The surface this nanobody covers is a patchwork of greasy and aromatic side chains, bordered by a partly acidic loop, on a proteinase inhibitor-like protein from the palm family, Arecaceae. Every structure and outcome here comes from computer prediction, with nothing measured in an assay.

Target: MGGYCRRSPDPSGLACPGKMAWLELMGKTANEAVRMIEDDNRYIDNVVVVHERPPGVPSDEVQCCNRVFLIVNDQNIVVEFPYVG

Starting nanobody: QVQLVESGGGLVQAGGSLRLSCAASGRVSNINDMAWFRQAPGKEREFVAAVDSGGTTTYADSVKGRFTISRDNAKNTVFLQMNSLKPEDTAVYYCAAVSFDGNPEFRRAQQYWGQGTQVTVSS

Predicted starting complex, target first:
């Protein structure tokens, strides 16, 4: 399941705990990226692997501090910067 | 909006050094991460180095020990000091940034890229 959504624990700061982005994971495999994300930020328990979205499709989901959408191509290679949300 | 402008590229002999700069302008208060990527002819764009707002750095294995990323948060500028350059470092180097908007209901990341600056290392 996409898991639970945990909002920011600090409403005034709007910040999620820990590391927020993994620019270094561009070009890594999905499996490798999931392990590094979960190792780097213990608050993340919901890494959701998603195929590339068509251009122009908006997201309407709110931020979840425990979640990363991991956008991959057909070879399961990360193609967008992973970030918390 | 954030605009990223790279500078400092050029031609250098193997073993030489270059320092790249990337200045961010616009809505810079939300920038969280800044990074350098590079793309050589016929190859895919690859990660080089990143630094977050707290100063934590990450490097690709191919550049560790030779390249140093640094950041001036007051000027919203990221630098890449490239030492001991090799012909295989020849590429267009791109500055990248990730910002997070402050909307508590719909926090979204925005990714920004510079235009790139050419680095050519001759043997």
């Amino acid at each position: 399941m996409g898991g639970y959504c945990r909002r920011s624990p600090d409403p005034s700061g709007l910040a999620c705990p820990g590391k927020m982005a993994w620019l270094e994971l561009m070009g890594k495999t999905a499996n490798e990226a999931v392990r590094m994300i979960e190792d780097d930020n213990r608050y993340i328990d919901n890494v959701v692997v998603v195929h590339e979205r068509p251009p122009g499709v908006p997201s309407d989901e709110v931020q979840c501090c425990n979640r990363v959408f991991l956008i991959v191509n057909d070879q399961n290679i990360v193609v967008e910067f992973p970030y918390v949300g | 909006q954030v605009q990223l402008v790279e500078s400092g590229g050029g031609l250098v002999q193997a073993g030489g050094s270059l320092r790249l700069s990337c200045a961010a302008s616009g809505r810079v208060s939300n920038i969280n991460d800044m990074a350098w990527f590079r793309q050589a002819p016929g190859k895919e764009r690859e990660f080089v180095a990143a630094v977050d707002s707290g100063g934590t750095t990450t490097y690709a294995d191919s550049v560790k020990g030779r390249f140093t990323i640094s950041r001036d948060n007051a000027k919203n500028t990221v630098f890449l000091q490239m030492n001991s350059l090799k012909p295989e470092d020849t590429a267009v180097y791109y500055c990248a940034a990730v910002s997070f908007d402050g909307n508590p209901e719909f926090r979204r990341a925005q990714q920004y890229w510079g235009q790139g600056t050419q680095v050519t290392v001759s043997s």

Numbering runs sequentially along each chain, not by an antibody scheme, and every swap is in the binder. At the start, its framework and CDR loops surround target L23 and F81, while CDR3 also reaches target L14, Q63 and Y83.

What happens with V98Y+G102I+R107I+Q111H, all in CDR3? The modelled interface deteriorates. Binder V98 lay against target L23 and F81, whereas the larger tyrosine meets A21 and the binder repositions. I102 finds target L14, and I107 and H111 keep their predecessors' partners. Leaving the greasy patch may be the cost, though no swap is tested alone.

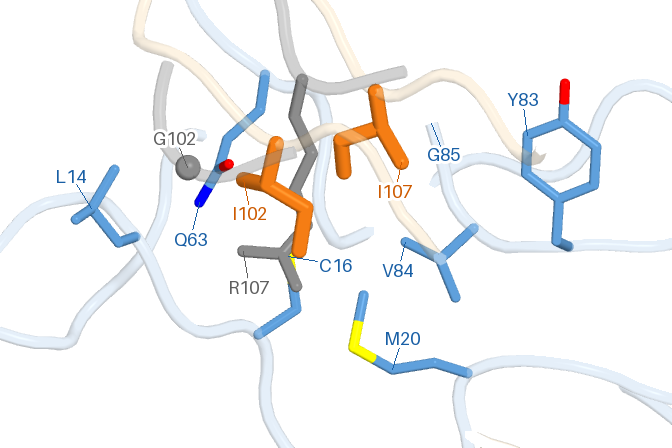
R107I and G102I near target L14 and Q63, with old side chains gray, new ones orange and target residues blue. Only one of the repeated predictions is pictured each time, with dashes for its possible hydrogen bonds; a bond that most other predictions lack is treated as absent in the text.

How does the starting design take to F106R+A109G in CDR3? It ranks higher, and both swaps are carried forward. Where binder A109 leaned on target Y83, glycine makes a backbone hydrogen bond to it, perhaps because having no side chain allows a closer approach. R106, like the phenylalanine, only grazes the target's acidic loop, while binder E105 gains a salt bridge to target R7.

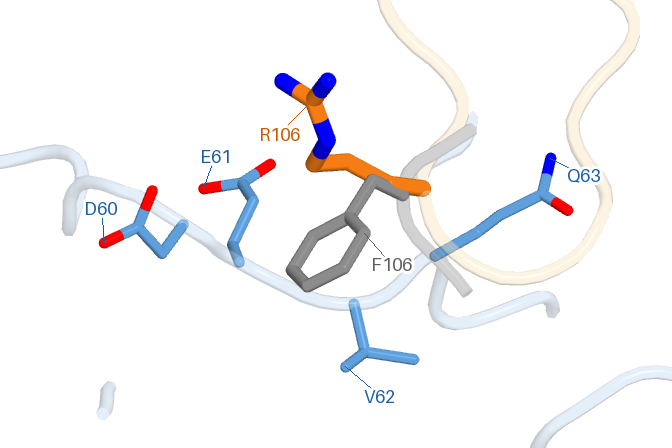
F106R beside target D60, E61, V62 and Q63.

And if we add R107L+Q110S in CDR3? The pair is predicted to be neutral, so it is not kept. Binder 107 trades side-chain contact with target Q63 for a backbone hydrogen bond, but the salt bridge to target R7 disappears. Position 110 stays clear of the target.

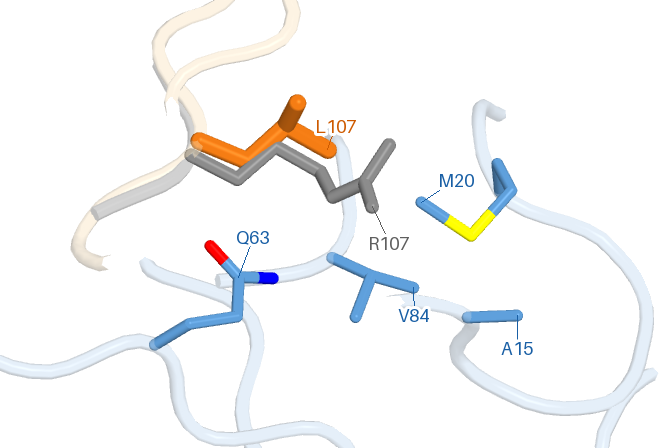
R107L with target A15, M20, Q63 and V84.

What about P104G+E105G+R107L+Q111L, again in CDR3? This is a predicted gain, and it becomes the best design so far, the base for further swaps. Binder Q111 touched and hydrogen-bonded to target F81; leucine instead spans L23, M26 and F81, a good chemical match. L107 rests against target L14 and Q63, with a backbone hydrogen bond to the latter. The glycines barely engage, and E105's bonds to target R7 and Q63 are gone, but added flexibility may help binder R106 settle against target Q63 and F69. The credit belongs to the set.

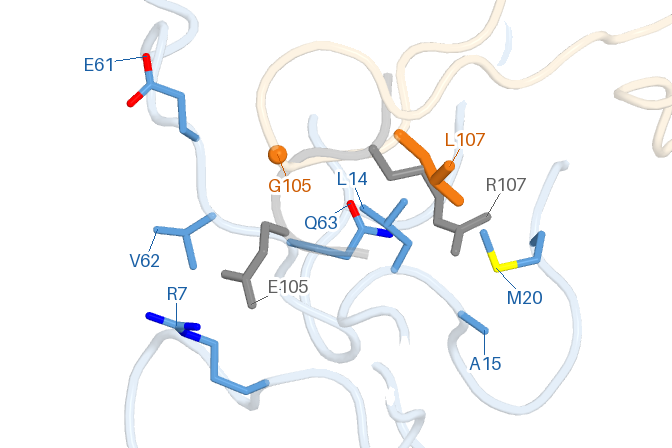
R107L and E105G among target R7, L14, E61 and Q63.

Where does V98A+F100R+G104F+R106L take CDR3? The design ranks lower, and the binder sits differently. R106 had touched target V62, Q63 and F69 and hydrogen-bonded to the G85 backbone; leucine, whose side chain cannot make that bond, only skims target residues 56 to 59. Binder 100 leaves target Y83 for M20. A98 keeps its partners and F104 finds none, so the changes at 100 and 106 are plausible causes.

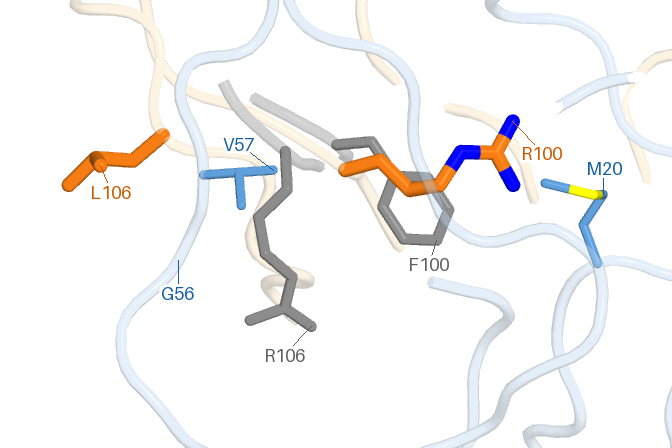
R106L and F100R near target M20, G56 and V57, with the old binder laid onto the new pose.

What follows from F100L+L107H+G109F+L111E in the same loop? A predicted loss. Binder 100 and 107 let go of the target, and F109 lies against target M20 and Y83 without glycine's hydrogen bond. E111 bonds to the target's F81 backbone but abandons L23 and M26 and brings its negative charge near E80, probably a poor exchange.

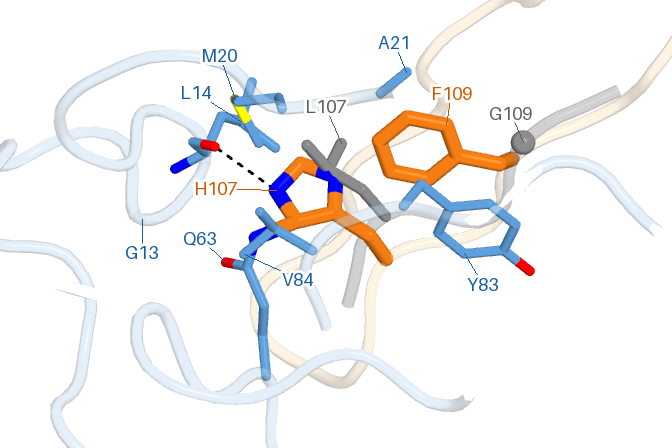
L107H and G109F with target L14, M20, Q63 and Y83.

How does CDR3 respond to V98L+G102F+R108L+G109R? The modelled interface deteriorates sharply. L98 loses target L23, while F102 gains firmer contact with target L14 and L108 with E61. R109 hydrogen-bonds to the target backbone at S59 and D60 in place of glycine's bond to Y83. The binder moves and its F100 leaves target Y83, so the new contacts may simply reflect a displaced loop.

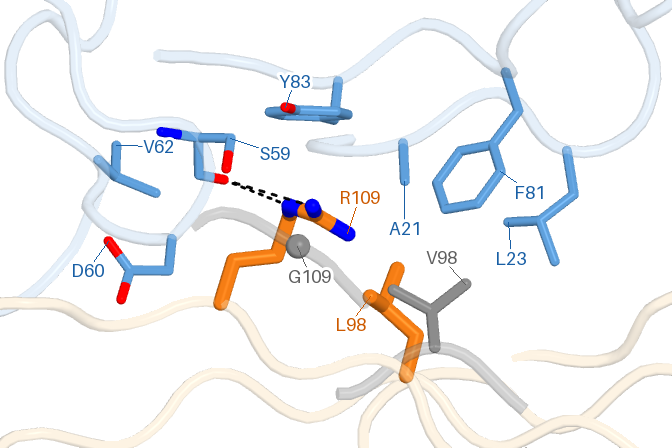
G109R and V98L with target L23, S59, D60, F81 and Y83.

Suppose we spread swaps across all three CDRs, with S29F+D33T+T56S+Q110S? The ranking holds steady. Binder 29 and 56 remain away from the target, 110 still just brushes target F81, and T33 has a lighter hold on target L23 than aspartate had. Contacts around binder R106 and L107 reshuffle without net effect.

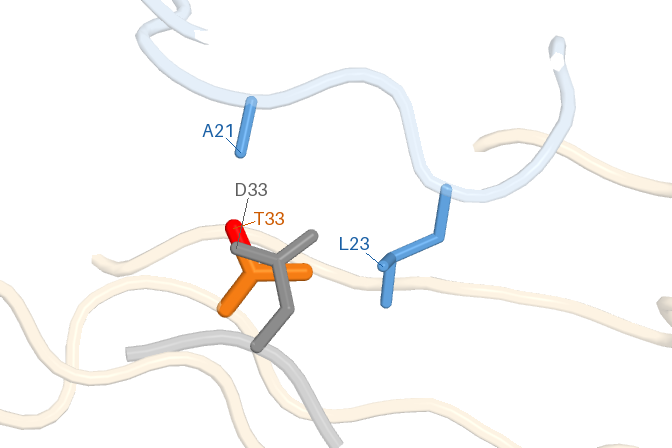
D33T beside target A21 and L23.

What do we get from F100Y+G109D in CDR3? A large predicted loss. Tyrosine adds only a hydroxyl, yet binder 100 leaves target Y83 and scarcely reaches A21. D109 presses against target F81 and Y83, giving up glycine's hydrogen bond and putting a charge beside aromatic rings, which likely suits them poorly. Either swap could be responsible.

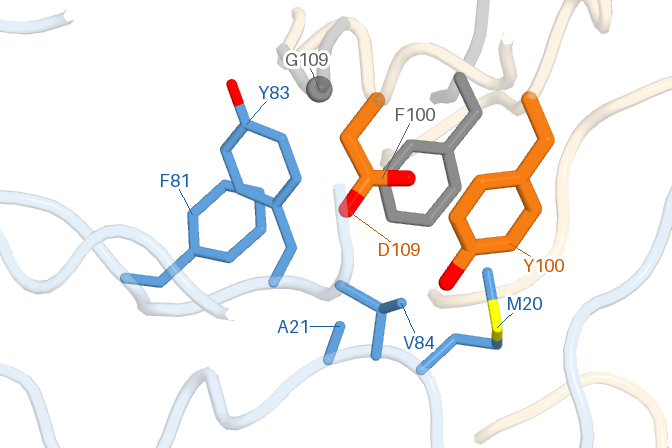
G109D and F100Y near target A21, F81 and Y83.

What does CDR1 make of V28T+N32Y? The design ranks about level. Binder N32 only grazed target M20; tyrosine lies against M20 and A21 and hydrogen-bonds to the M20 backbone. Position 28 remains out of contact. The contacts do not explain why this extra grip earns nothing.

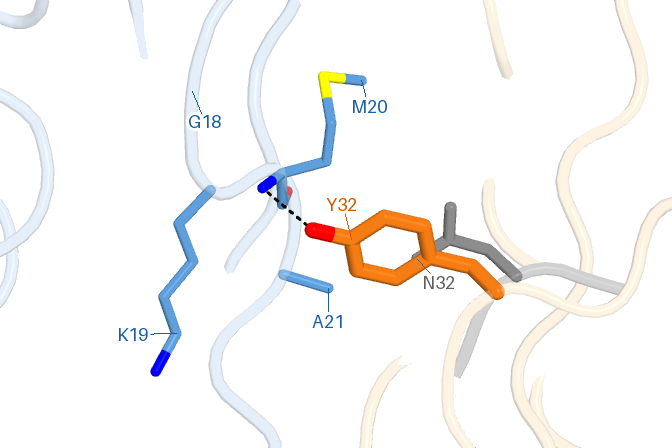
N32Y beside target K19, M20 and A21.

Does a different CDR1 pairing, S29F+N32Y, change the picture? This too is predicted to be neutral. Y32 makes the same contacts, F29 makes none, and binder R106 gains a salt bridge to target D60. More contacts evidently need not mean a higher rank.

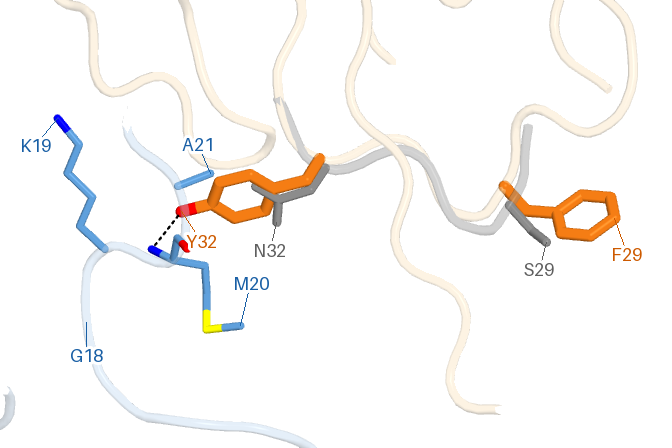
N32Y and S29F, with target G18, K19, M20 and A21.

What comes of V28T+Q110S, in CDR1 and CDR3? The modelled interface is about as good as before. Binder 28 is off the interface and 110 only skims target F81, so presumably neither side chain has much to lose.

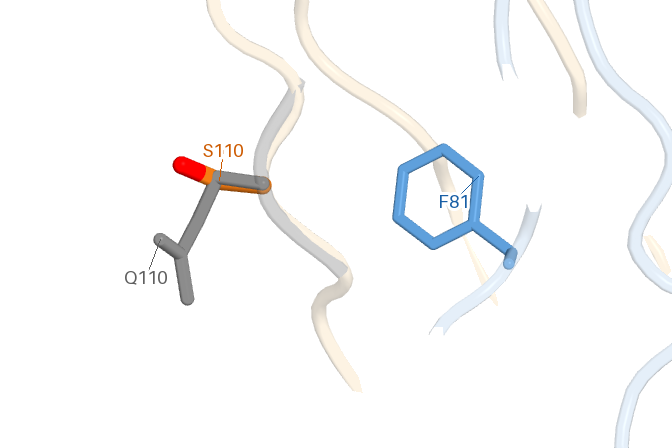
Q110S near target F81.

And N30G+Q110S, in those same loops? The ranking is essentially unchanged. Binder 30 has no lasting partner as asparagine or glycine, and serine at 110 again sits at the fringe of target F81.

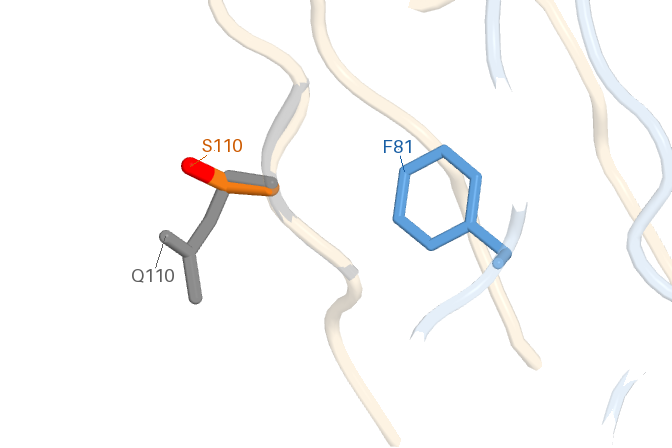
Q110S alongside target F81.

How does the CDR3 pair L107R+G109E fare? It ranks far lower. R107 keeps the hold on target Q63 and adds hydrogen bonds to the L14 and V84 backbone. E109 touches target Y83 without glycine's hydrogen bond, and binder F100 loses that ring. Since arginine also occupied 107 in the design that first gained G109, suspicion falls more on the glutamate.

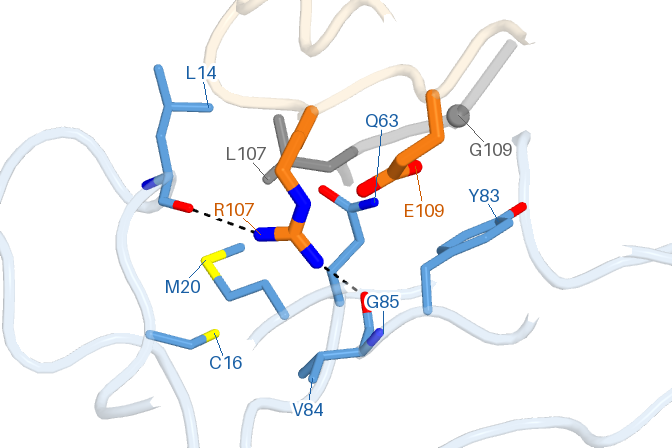
L107R and G109E with target L14, Q63, Y83 and V84.

What is the effect of R108H+L111I in CDR3? There is no clear predicted change. Binder 108, previously peripheral, hydrogen-bonds to target E61. I111 keeps target F81 but loses L23 and M26, while binder F100 picks up F81. Gains may offset losses, or another greasy side chain may simply suffice at 111.

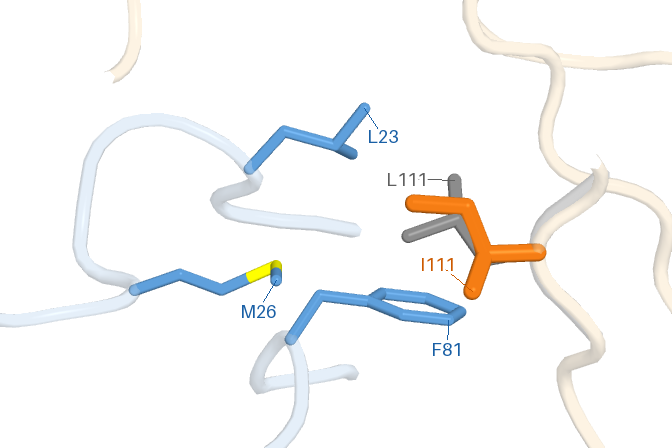
L111I with target L23, M26 and F81.

What if CDR3 carries V98A+G105F? The design ranks much the same. Alanine still reaches target L23 and F81, suggesting that a small side chain is enough at 98. Where G105 hovered by the acidic loop, phenylalanine rests on target E61 and makes a backbone hydrogen bond to Q63, with no net benefit.

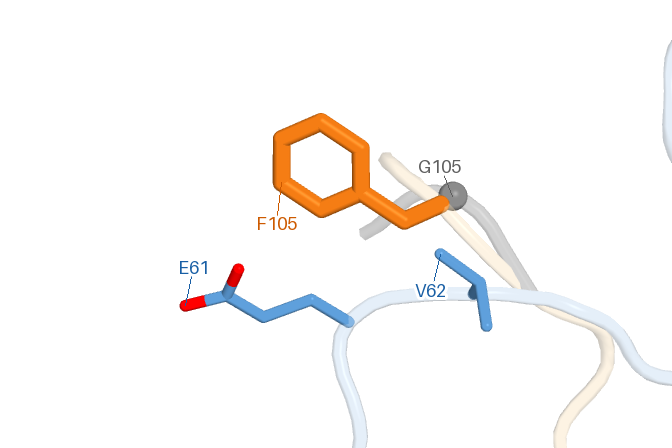
G105F beside target E61 and V62.

Where does G105A+R108H+G109T+L111E leave CDR3? The set is predicted to be strongly deleterious, and the binder changes position. Its residues 105 and 108 lose their faint contacts. T109 touches target Y83 without the backbone hydrogen bond, and E111 again forsakes target L23 and M26 and approaches the like charge of E80. These last two swaps are the likelier causes, though neither is isolated.

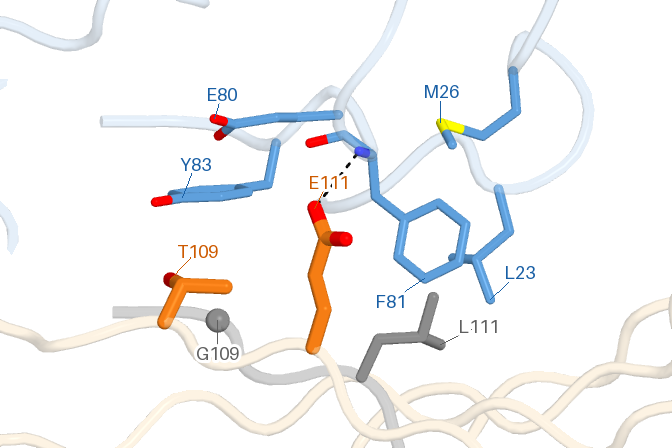
L111E and G109T with target L23, M26, E80, F81 and Y83.

The best design overall carries P104G+E105G+F106R+R107L+A109G+Q111L. It ranks far higher than the start, and its interface is predicted with confidence.

Final nanobody: QVQLVESGGGLVQAGGSLRLSCAASGRVSNINDMAWFRQAPGKEREFVAAVDSGGTTTYADSVKGRFTISRDNAKNTVFLQMNSLKPEDTAVYYCAAVSFDGNGGRLRGQLYWGQGTQVTVSS

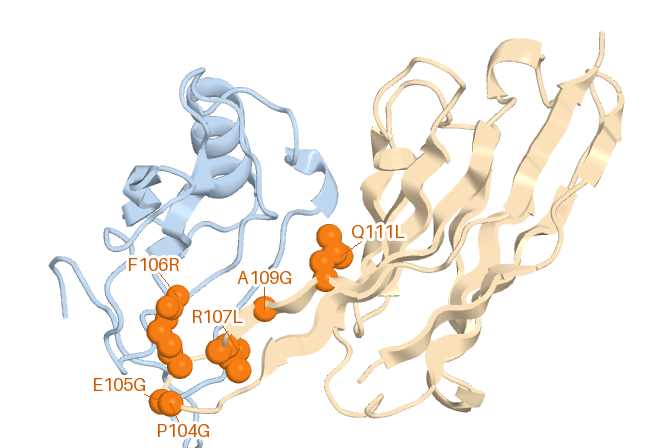
The whole final complex, with the target pale blue, the binder pale orange and side chains that differ from the start as orange spheres.

For this target, the predictions favor a nonpolar cover over L23, M26 and F81, supplied by binder F37, a small residue at 98 and leucine or isoleucine at 111, with binder D33, F47 and T58 flanking target L23 and E24. At target Y83 they favor binder F100 and glycine at 109, whose backbone supplies a hydrogen bond. They also favor binder L107 against target L14 and Q63, and R106 reaching target V62, F69 and the G85 backbone despite the nearby positive charge of R67.

What they disfavor, always in combination with other swaps, is replacing binder G109 or F100, enlarging 98, or putting an acid at 111 near target E80. The swaps tried in CDR1 and at 110 make little predicted difference.